Scientist: Which surface of dynein light chain does this 85-residue minibinder cover?

The target sequence is MSQSSGNPVLKASDISDDMKEDVFAISLDAIEKCQLERDIAASIKKHLDVKYGKTWHVIVGKNFGSYVTHEKGHFMYFYVGPLAFLVFKTA

The starting binder is MKELKRFKTLKEALKRFNELIEEYEDKALIIFIGKDKNGEFVVILMEVEDENASKVLVMANPEDLDSGEESYFAESALDIYENLQ

Predicted complex (target, then binder):
Amino acid sequence: MSQSSGNPVLKASDISDDMKEDVFAISLDAIEKCQLERDIAASIKKHLDVKYGKTWHVIVGKNFGSYVTHEKGHFMYFYVGPLAFLVFKTA
Amino acid sequence: MKELKRFKTLKEALKRFNELIEEYEDKALIIFIGKDKNGEFVVILMEVEDENASKVLVMANPEDLDSGEESYFAESALDIYENLQ
Repeated sequence: MSQSSGNPVLKASDISDDMKEDVFAISLDAIEKCQLERDIAASIKKHLDVKYGKTWHVIVGKNFGSYVTHEKGHFMYFYVGPLAFLVFKTA
Repeated sequence: MKELKRFKTLKEALKRFNELIEEYEDKALIIFIGKDKNGEFVVILMEVEDENASKVLVMANPEDLDSGEESYFAESALDIYENLQ
């Protein structure tokens, strides 16, 4: 069962439609390939840093709180199954 | 990283989390609260660079933070999660 647990459910965003689809695709791929949740976050961050420039931050977990500064147009908060994903960029 | 503190209770951790939000409201930063692998609550403050930015509060299933169930936080690209190992 290395497949995606379900389709992403978007909770909040400030991001272009094209980049949003990229983040979803990159995240689903990371879930499929990574065995540990911390590796999922690292994989997503590294891919986005390469494609869109530094500095991306990715938090993955079942429960957490955060207050973050993000570059406008570079923020996504979504779920895949029980995991929350917070993906955002700073300068 | 500007601050990392651990707390035995969620109440104490949330108090610190909210204090940091107020204290640093005019700064560009990331504040995180979660449960580490040892069951303690961690509050982390990091400074970031600010360029055309917004701030947002995200509380992912906060009602489950104190459930007693192990929570596992995967690494953000920040060094934050190395301290949660």

Colleague: Mostly the target's strands, especially Phe64 through His70, a stretch that forms backbone hydrogen bonds with binder strands 2 and 4. The binder also reaches the target loop at Lys62 and Asn63 and the helix carrying Arg38. All structures and binding effects here are computed, not measured, and may be mistaken. Each mutant is compared with the reference, the best binder so far.

Scientist: Is p.Tyr72Arg a help, a hindrance, or neither for binding?

Colleague: A predicted hindrance. In a binder loop, Tyr72 only grazes target Glu37, while arginine rests against it. The opposite charges look attractive, but no salt bridge appears, and neighboring target Arg38 may make a positive charge unwelcome.

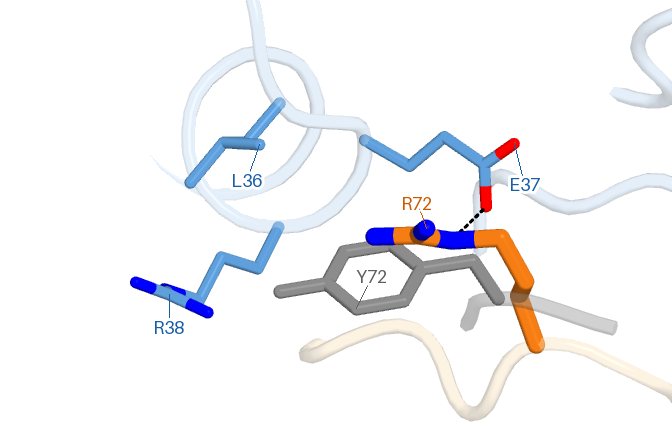
The p.Tyr72Arg site, with the old side chain gray, the new one orange, and target Leu36, Glu37 and Arg38 blue. Here and below, any dashes link polar atoms that lie close in one sampled model; some don't hold up in repeat predictions, and the text doesn't count them.

Scientist: What's the verdict on p.Asn61Phe?

Colleague: Very unfavorable: much weaker predicted binding. Binder loop residue Asn61 hydrogen-bonds to target Tyr79 and the Lys62 backbone, and touches Asn63. A phenylalanine side chain cannot make those bonds, which may explain the loss, but this mutant cannot be placed reliably, so its contacts are unknown.

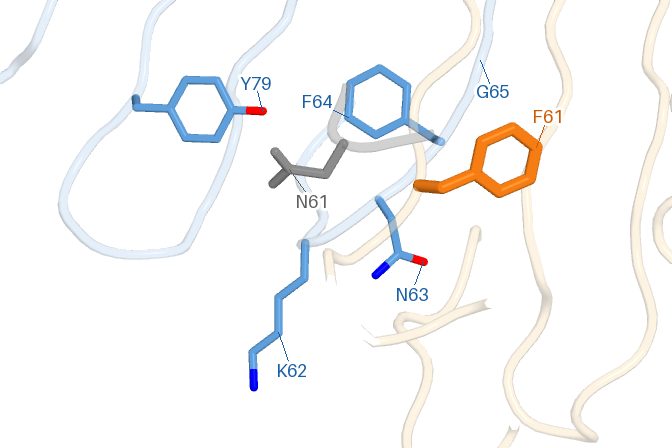
The p.Asn61Phe mutant laid onto the reference pose, with target Lys62, Asn63 and Tyr79.

Scientist: Is p.Ala53Gln better, worse, or the same as the reference?

Colleague: About the same, as modelled. Ala53, on binder strand 4, skims target residues Thr69 through Lys72. Glutamine settles against Thr69, while contacts elsewhere are both gained and lost.

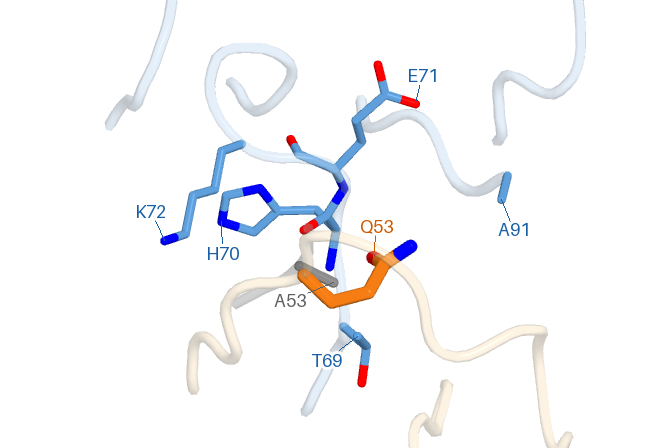
The p.Ala53Gln site beside target Thr69, His70, Glu71 and Lys72.

Scientist: How would p.Glu49Arg change the interaction?

Colleague: It is expected to change little. Either side chain in this binder loop just brushes target Thr90 and Ala91, so reversing the charge probably has little to act on.

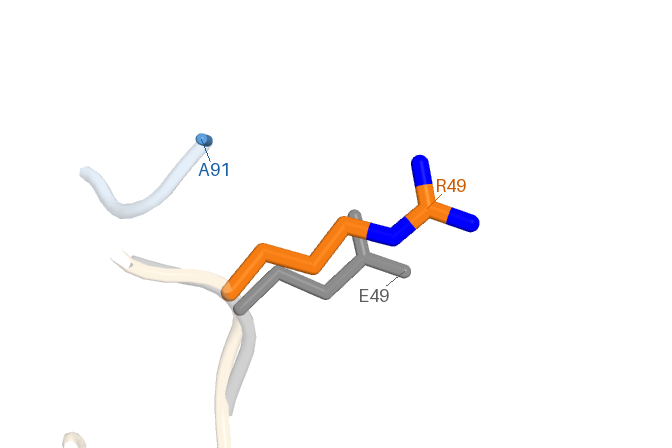
The p.Glu49Arg site near target Ala91.

Scientist: Does p.Ala53Asp help or hinder?

Colleague: Neither, really, in the prediction. Aspartate lies against target Thr69 and His70, which alanine hardly reaches. As with glutamine, closer contact here brings no clear benefit.

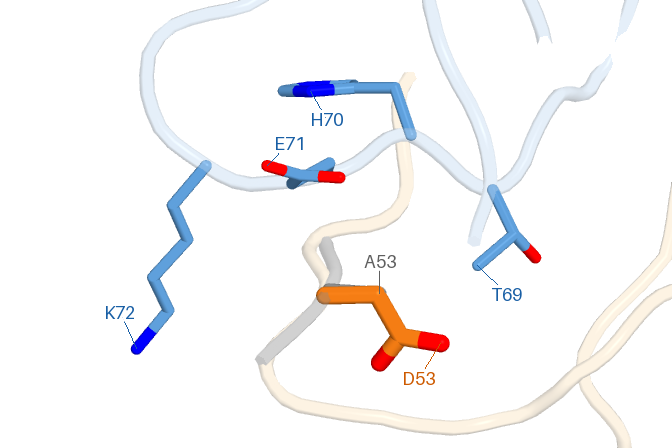
The p.Ala53Asp site beside target Thr69, His70, Glu71 and Lys72.

Scientist: What's the binding verdict on p.Ser71Thr?

Colleague: Indifferent: no real predicted change. Neither serine nor threonine keeps a lasting target contact from this binder loop, so the added methyl group seems to go unused.

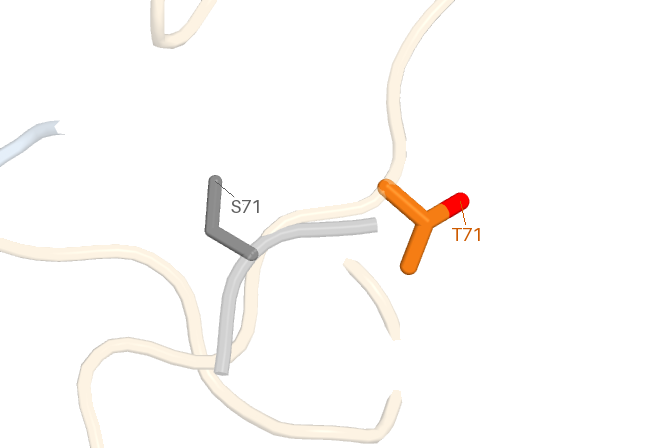
The p.Ser71Thr site, with the old binder laid onto the new pose.

Scientist: How does p.Leu65Phe compare with the reference?

Colleague: It is computed to be about the same. Binder loop residue Leu65 touches target Asn63, and phenylalanine reaches Phe64 too, without evident reward. The starting design remains the reference.

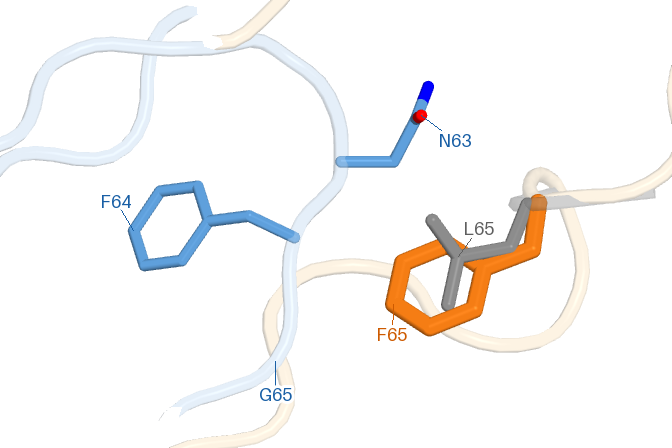
The p.Leu65Phe site with target Asn63, Phe64 and Gly65.

Scientist: What would p.Tyr72Glu do to the interaction?

Colleague: It is predicted to strengthen it, and this mutant becomes the reference. Where tyrosine merely grazes target Glu37, glutamate nestles against target Leu36 and makes two hydrogen bonds: one through its own backbone to Glu37, another to the Glu37 backbone. A target helix begins here, and exposed backbone amides at helix starts generally suit a carboxylate. That could explain why glutamate helps and arginine hurts, even beside an acidic residue.

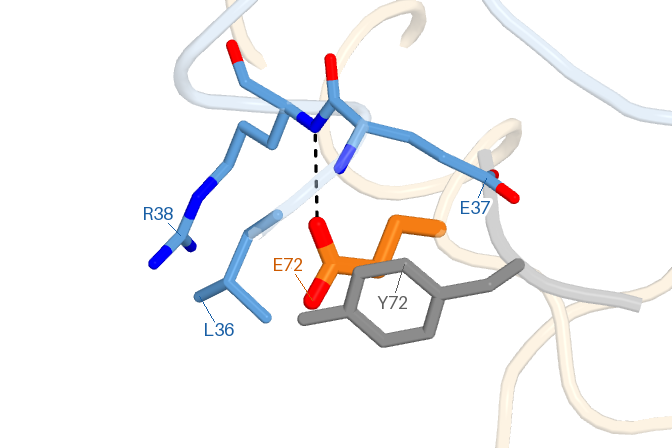
The p.Tyr72Glu site with target Leu36, Glu37 and Arg38.

Scientist: Is p.Ser54Asn a help, a hindrance, or neither?

Colleague: Neither, by the prediction. Ser54, on binder strand 4, touches target His70 and pairs with its backbone. Asparagine keeps both contacts, adds a hydrogen bond to target Asp14 and meets Lys72. The new bond may merely replace one with water.

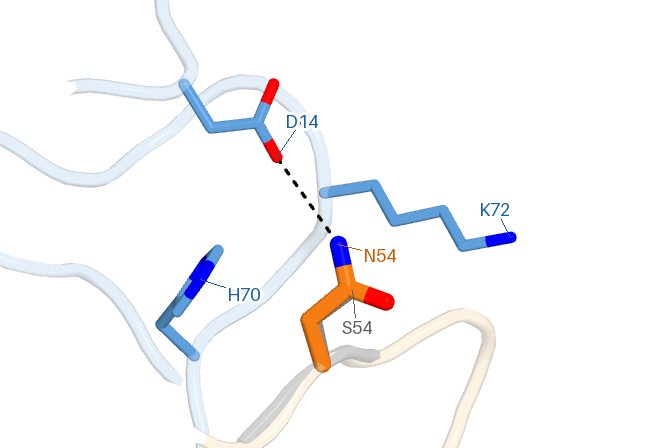
The p.Ser54Asn site with target Asp14, His70 and Lys72.

Scientist: What's your verdict on p.Val58Phe?

Colleague: Strongly unfavorable: far weaker modelled binding. Val58, on binder strand 4, sits against target Phe75 and Tyr77 while its backbone makes two hydrogen bonds to Ser66. Phenylalanine keeps the aromatic neighbors and reaches target Ala12, but loses one Ser66 bond. Binder Phe17 and Met59 also leave target Gly65, and binder Ala60 leaves target Phe64. The ring is probably too bulky, prying the surfaces apart.

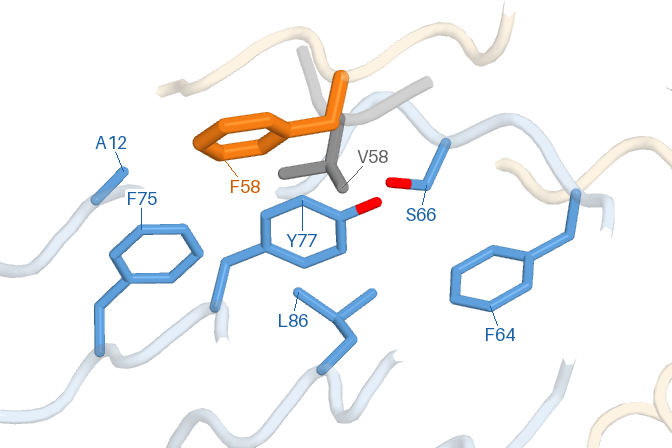
The p.Val58Phe site among target Ala12, Ser66, Phe75 and Tyr77.

Scientist: Is p.Asn61Met better than the reference, worse, or the same?

Colleague: Far worse, as computed. Asparagine's hydrogen bonds to target Lys62 and Tyr79 disappear, methionine finds no stable partner, and the binder shifts position. Taken with phenylalanine, this suggests that the site needs a compact polar group and that hydrophobic bulk is no substitute.

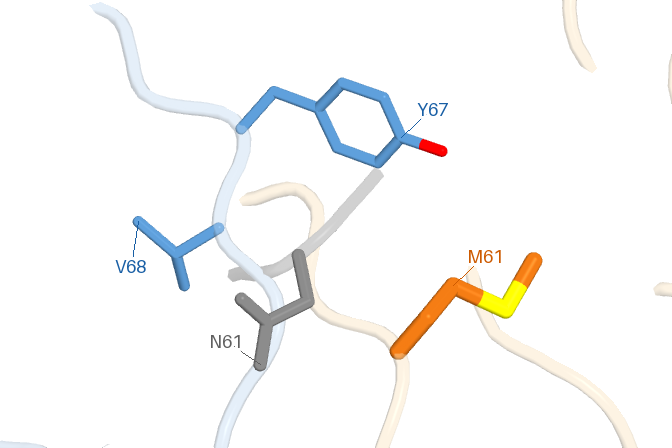
The p.Asn61Met site, with the old binder laid onto the new pose, near target Tyr67 and Val68.

Scientist: How would p.Leu29Val affect binding?

Colleague: It is expected to strengthen it, so the edit joins p.Tyr72Glu in the reference. On binder strand 2, both residues lean on target Tyr67 and make the same backbone hydrogen bonds to Thr69. Elsewhere, some contact with target Thr90 and His70 is lost, so the contacts don't explain the gain. Valine's general preference for strands is one possibility.

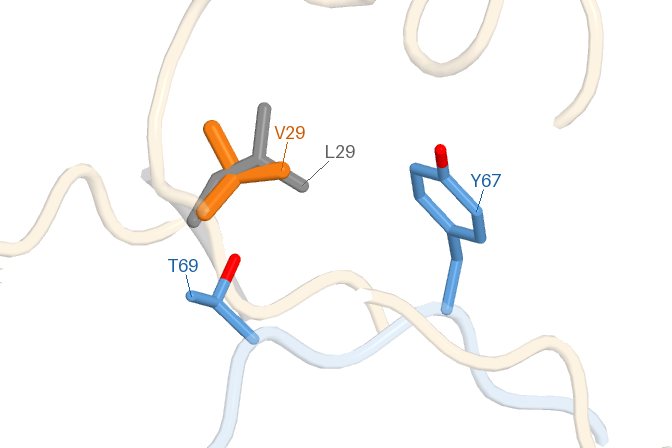
The p.Leu29Val site with target Tyr67 and Thr69.

Scientist: Would you call p.Val48Glu a help, a hindrance, or neither?

Colleague: A large predicted hindrance. In this binder loop, valine scarcely meets target Thr69, and glutamate scarcely meets Thr90. Farther away, binder Glu72 loses a hydrogen bond to the target Arg38 backbone and binder Phe73 leaves target Ile59, though other contacts form. The local contacts don't account for so large an effect; perhaps the charge is poorly accommodated.

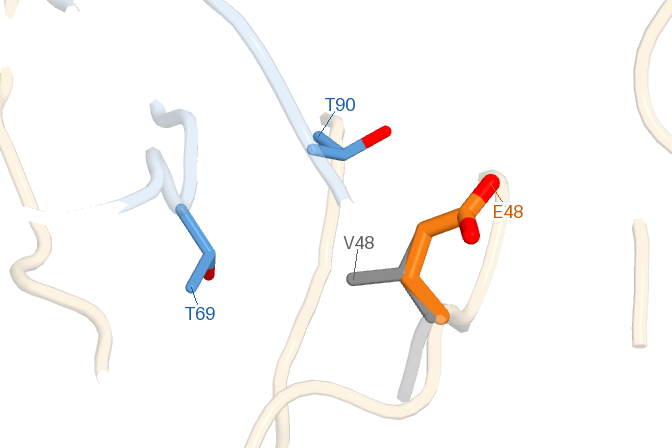
The p.Val48Glu site near target Thr69 and Thr90.

Scientist: And the verdict on p.Phe73Ala?

Colleague: Favorable: stronger predicted binding, and the edit is carried into the reference. Phe73, on binder helix 2, lies against target Ile59 and Phe64. Alanine keeps the Phe64 contact and gains a backbone-to-backbone hydrogen bond with target Val60. Binder Ser76 now covers Ile59, and binder Ser71 bonds to the target Lys62 backbone. Removing the ring plausibly lets the helix move closer, outweighing a hydrogen bond lost at target Ser66.

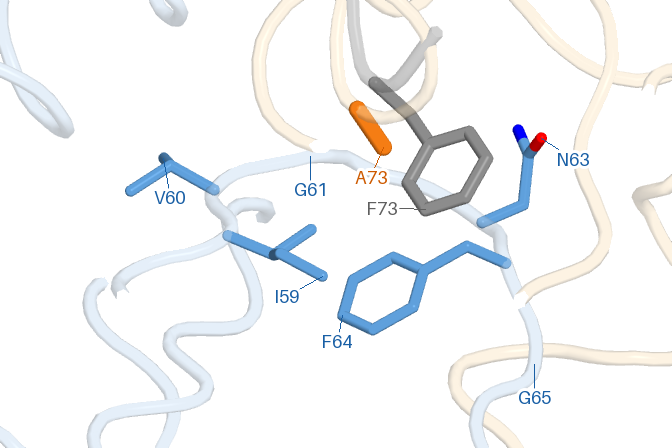
The p.Phe73Ala site with target Ile59, Val60 and Phe64.

Scientist: Does p.Ile33Leu come out better, worse, or the same?

Colleague: Much the same, in the prediction. On binder strand 2, both residues touch target Gly65 and pair with its backbone, so either side-chain shape appears to serve.

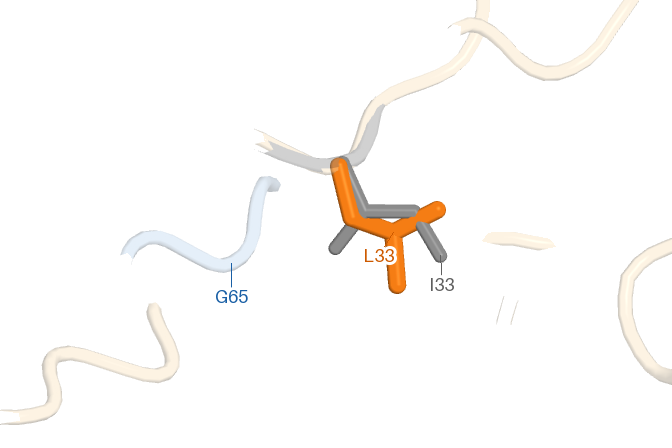
The p.Ile33Leu site beside target Gly65.

Scientist: How would p.Leu65His change the interaction?

Colleague: It would weaken it, as modelled. In the reference, binder Leu65 rests on target Asn63 and Phe64, whereas histidine holds no consistent contact. Despite gains elsewhere, binder Asn61 also loses its links to target Lys62, Asn63 and Tyr79. Since phenylalanine is tolerated in the starting design, a hydrophobic residue here may brace the loop.

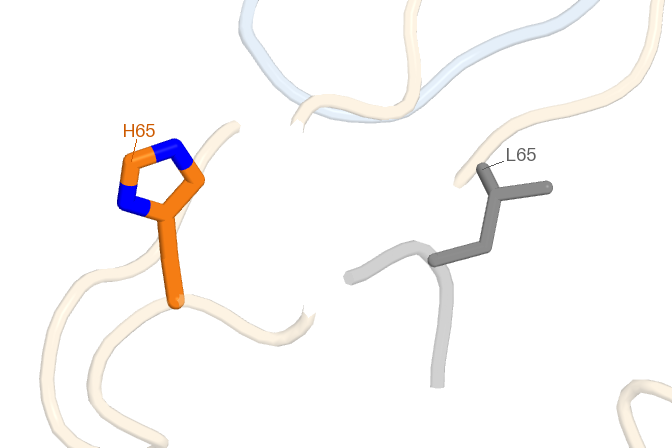
The p.Leu65His site, with the old binder laid onto the new pose.

Scientist: Does p.Ser54Arg help, hinder, or do neither?

Colleague: Neither, by the computation. Arginine retains serine's contacts with target His70 and adds a salt bridge to Asp14. It also lies against positively charged target Lys72, so attraction and repulsion may cancel.

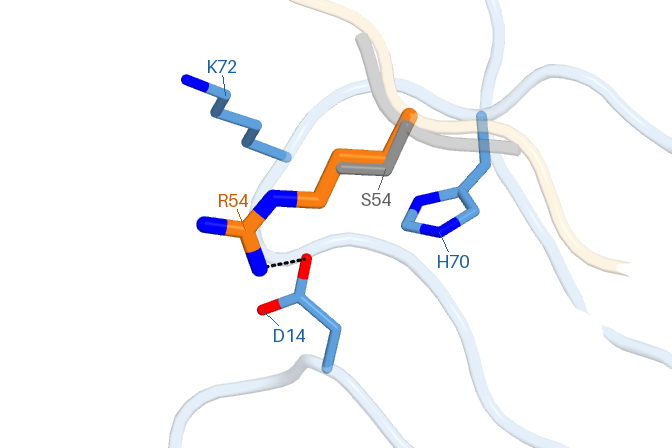
The p.Ser54Arg site with target Asp14, His70 and Lys72.

Scientist: What's the binding verdict on p.Ser54Tyr?

Colleague: Indifferent: no real change is predicted. Tyrosine preserves the contacts with target His70 and reaches target Lys72, while binder Asn52 stops leaning on that lysine. Serine, asparagine, arginine and tyrosine share the His70 backbone bond, which probably matters more than the side chain.

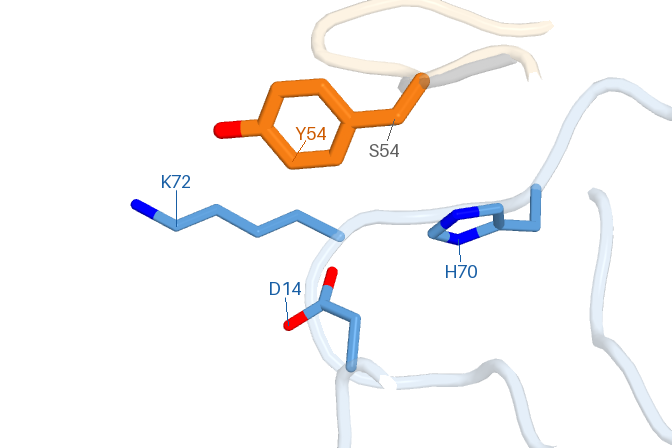
The p.Ser54Tyr site with target Asp14, His70 and Lys72.

Scientist: Which design ranks highest overall?

Colleague: The one carrying p.Leu29Val+p.Tyr72Glu+p.Phe73Ala. Its predicted binding is far better than the starting design's, and its interface is modelled with confidence.

Its sequence is MKELKRFKTLKEALKRFNELIEEYEDKAVIIFIGKDKNGEFVVILMEVEDENASKVLVMANPEDLDSGEESEAAESALDIYENLQ

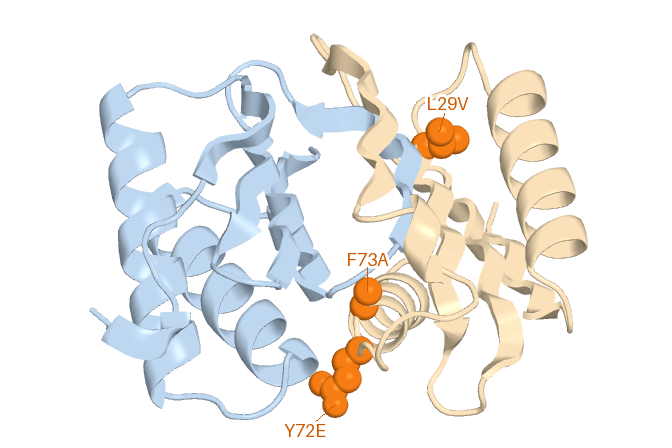
The whole final complex, with the target pale blue, the binder pale orange, and the side chains of p.Leu29Val+p.Tyr72Glu+p.Phe73Ala as orange spheres.

Scientist: So what does this target want from a binder?

Colleague: The predictions favor backbone pairing along both edges of the target's Phe64 to His70 stretch, through binder positions 29, 31 and 33 on one side and 54, 56, 58 and 60 on the other. Modest hydrophobic side chains suit this arrangement: valine at 29 against target Tyr67, and valine at 58 against target Phe75 and Tyr77.

Around those strands, they favor asparagine at binder position 61 for its hydrogen bonds, a hydrophobic residue at 65, glutamate at 72 by the start of the target helix, and alanine at 73, where the backbone can then meet target Val60.

They disfavor phenylalanine at binder position 58, large hydrophobic residues at 61, histidine at 65, arginine at 72 and glutamate at 48. Binder positions 33, 49, 53, 54 and 71 tolerate the edits considered, but gain no clear predicted affinity from them, even where contacts are added.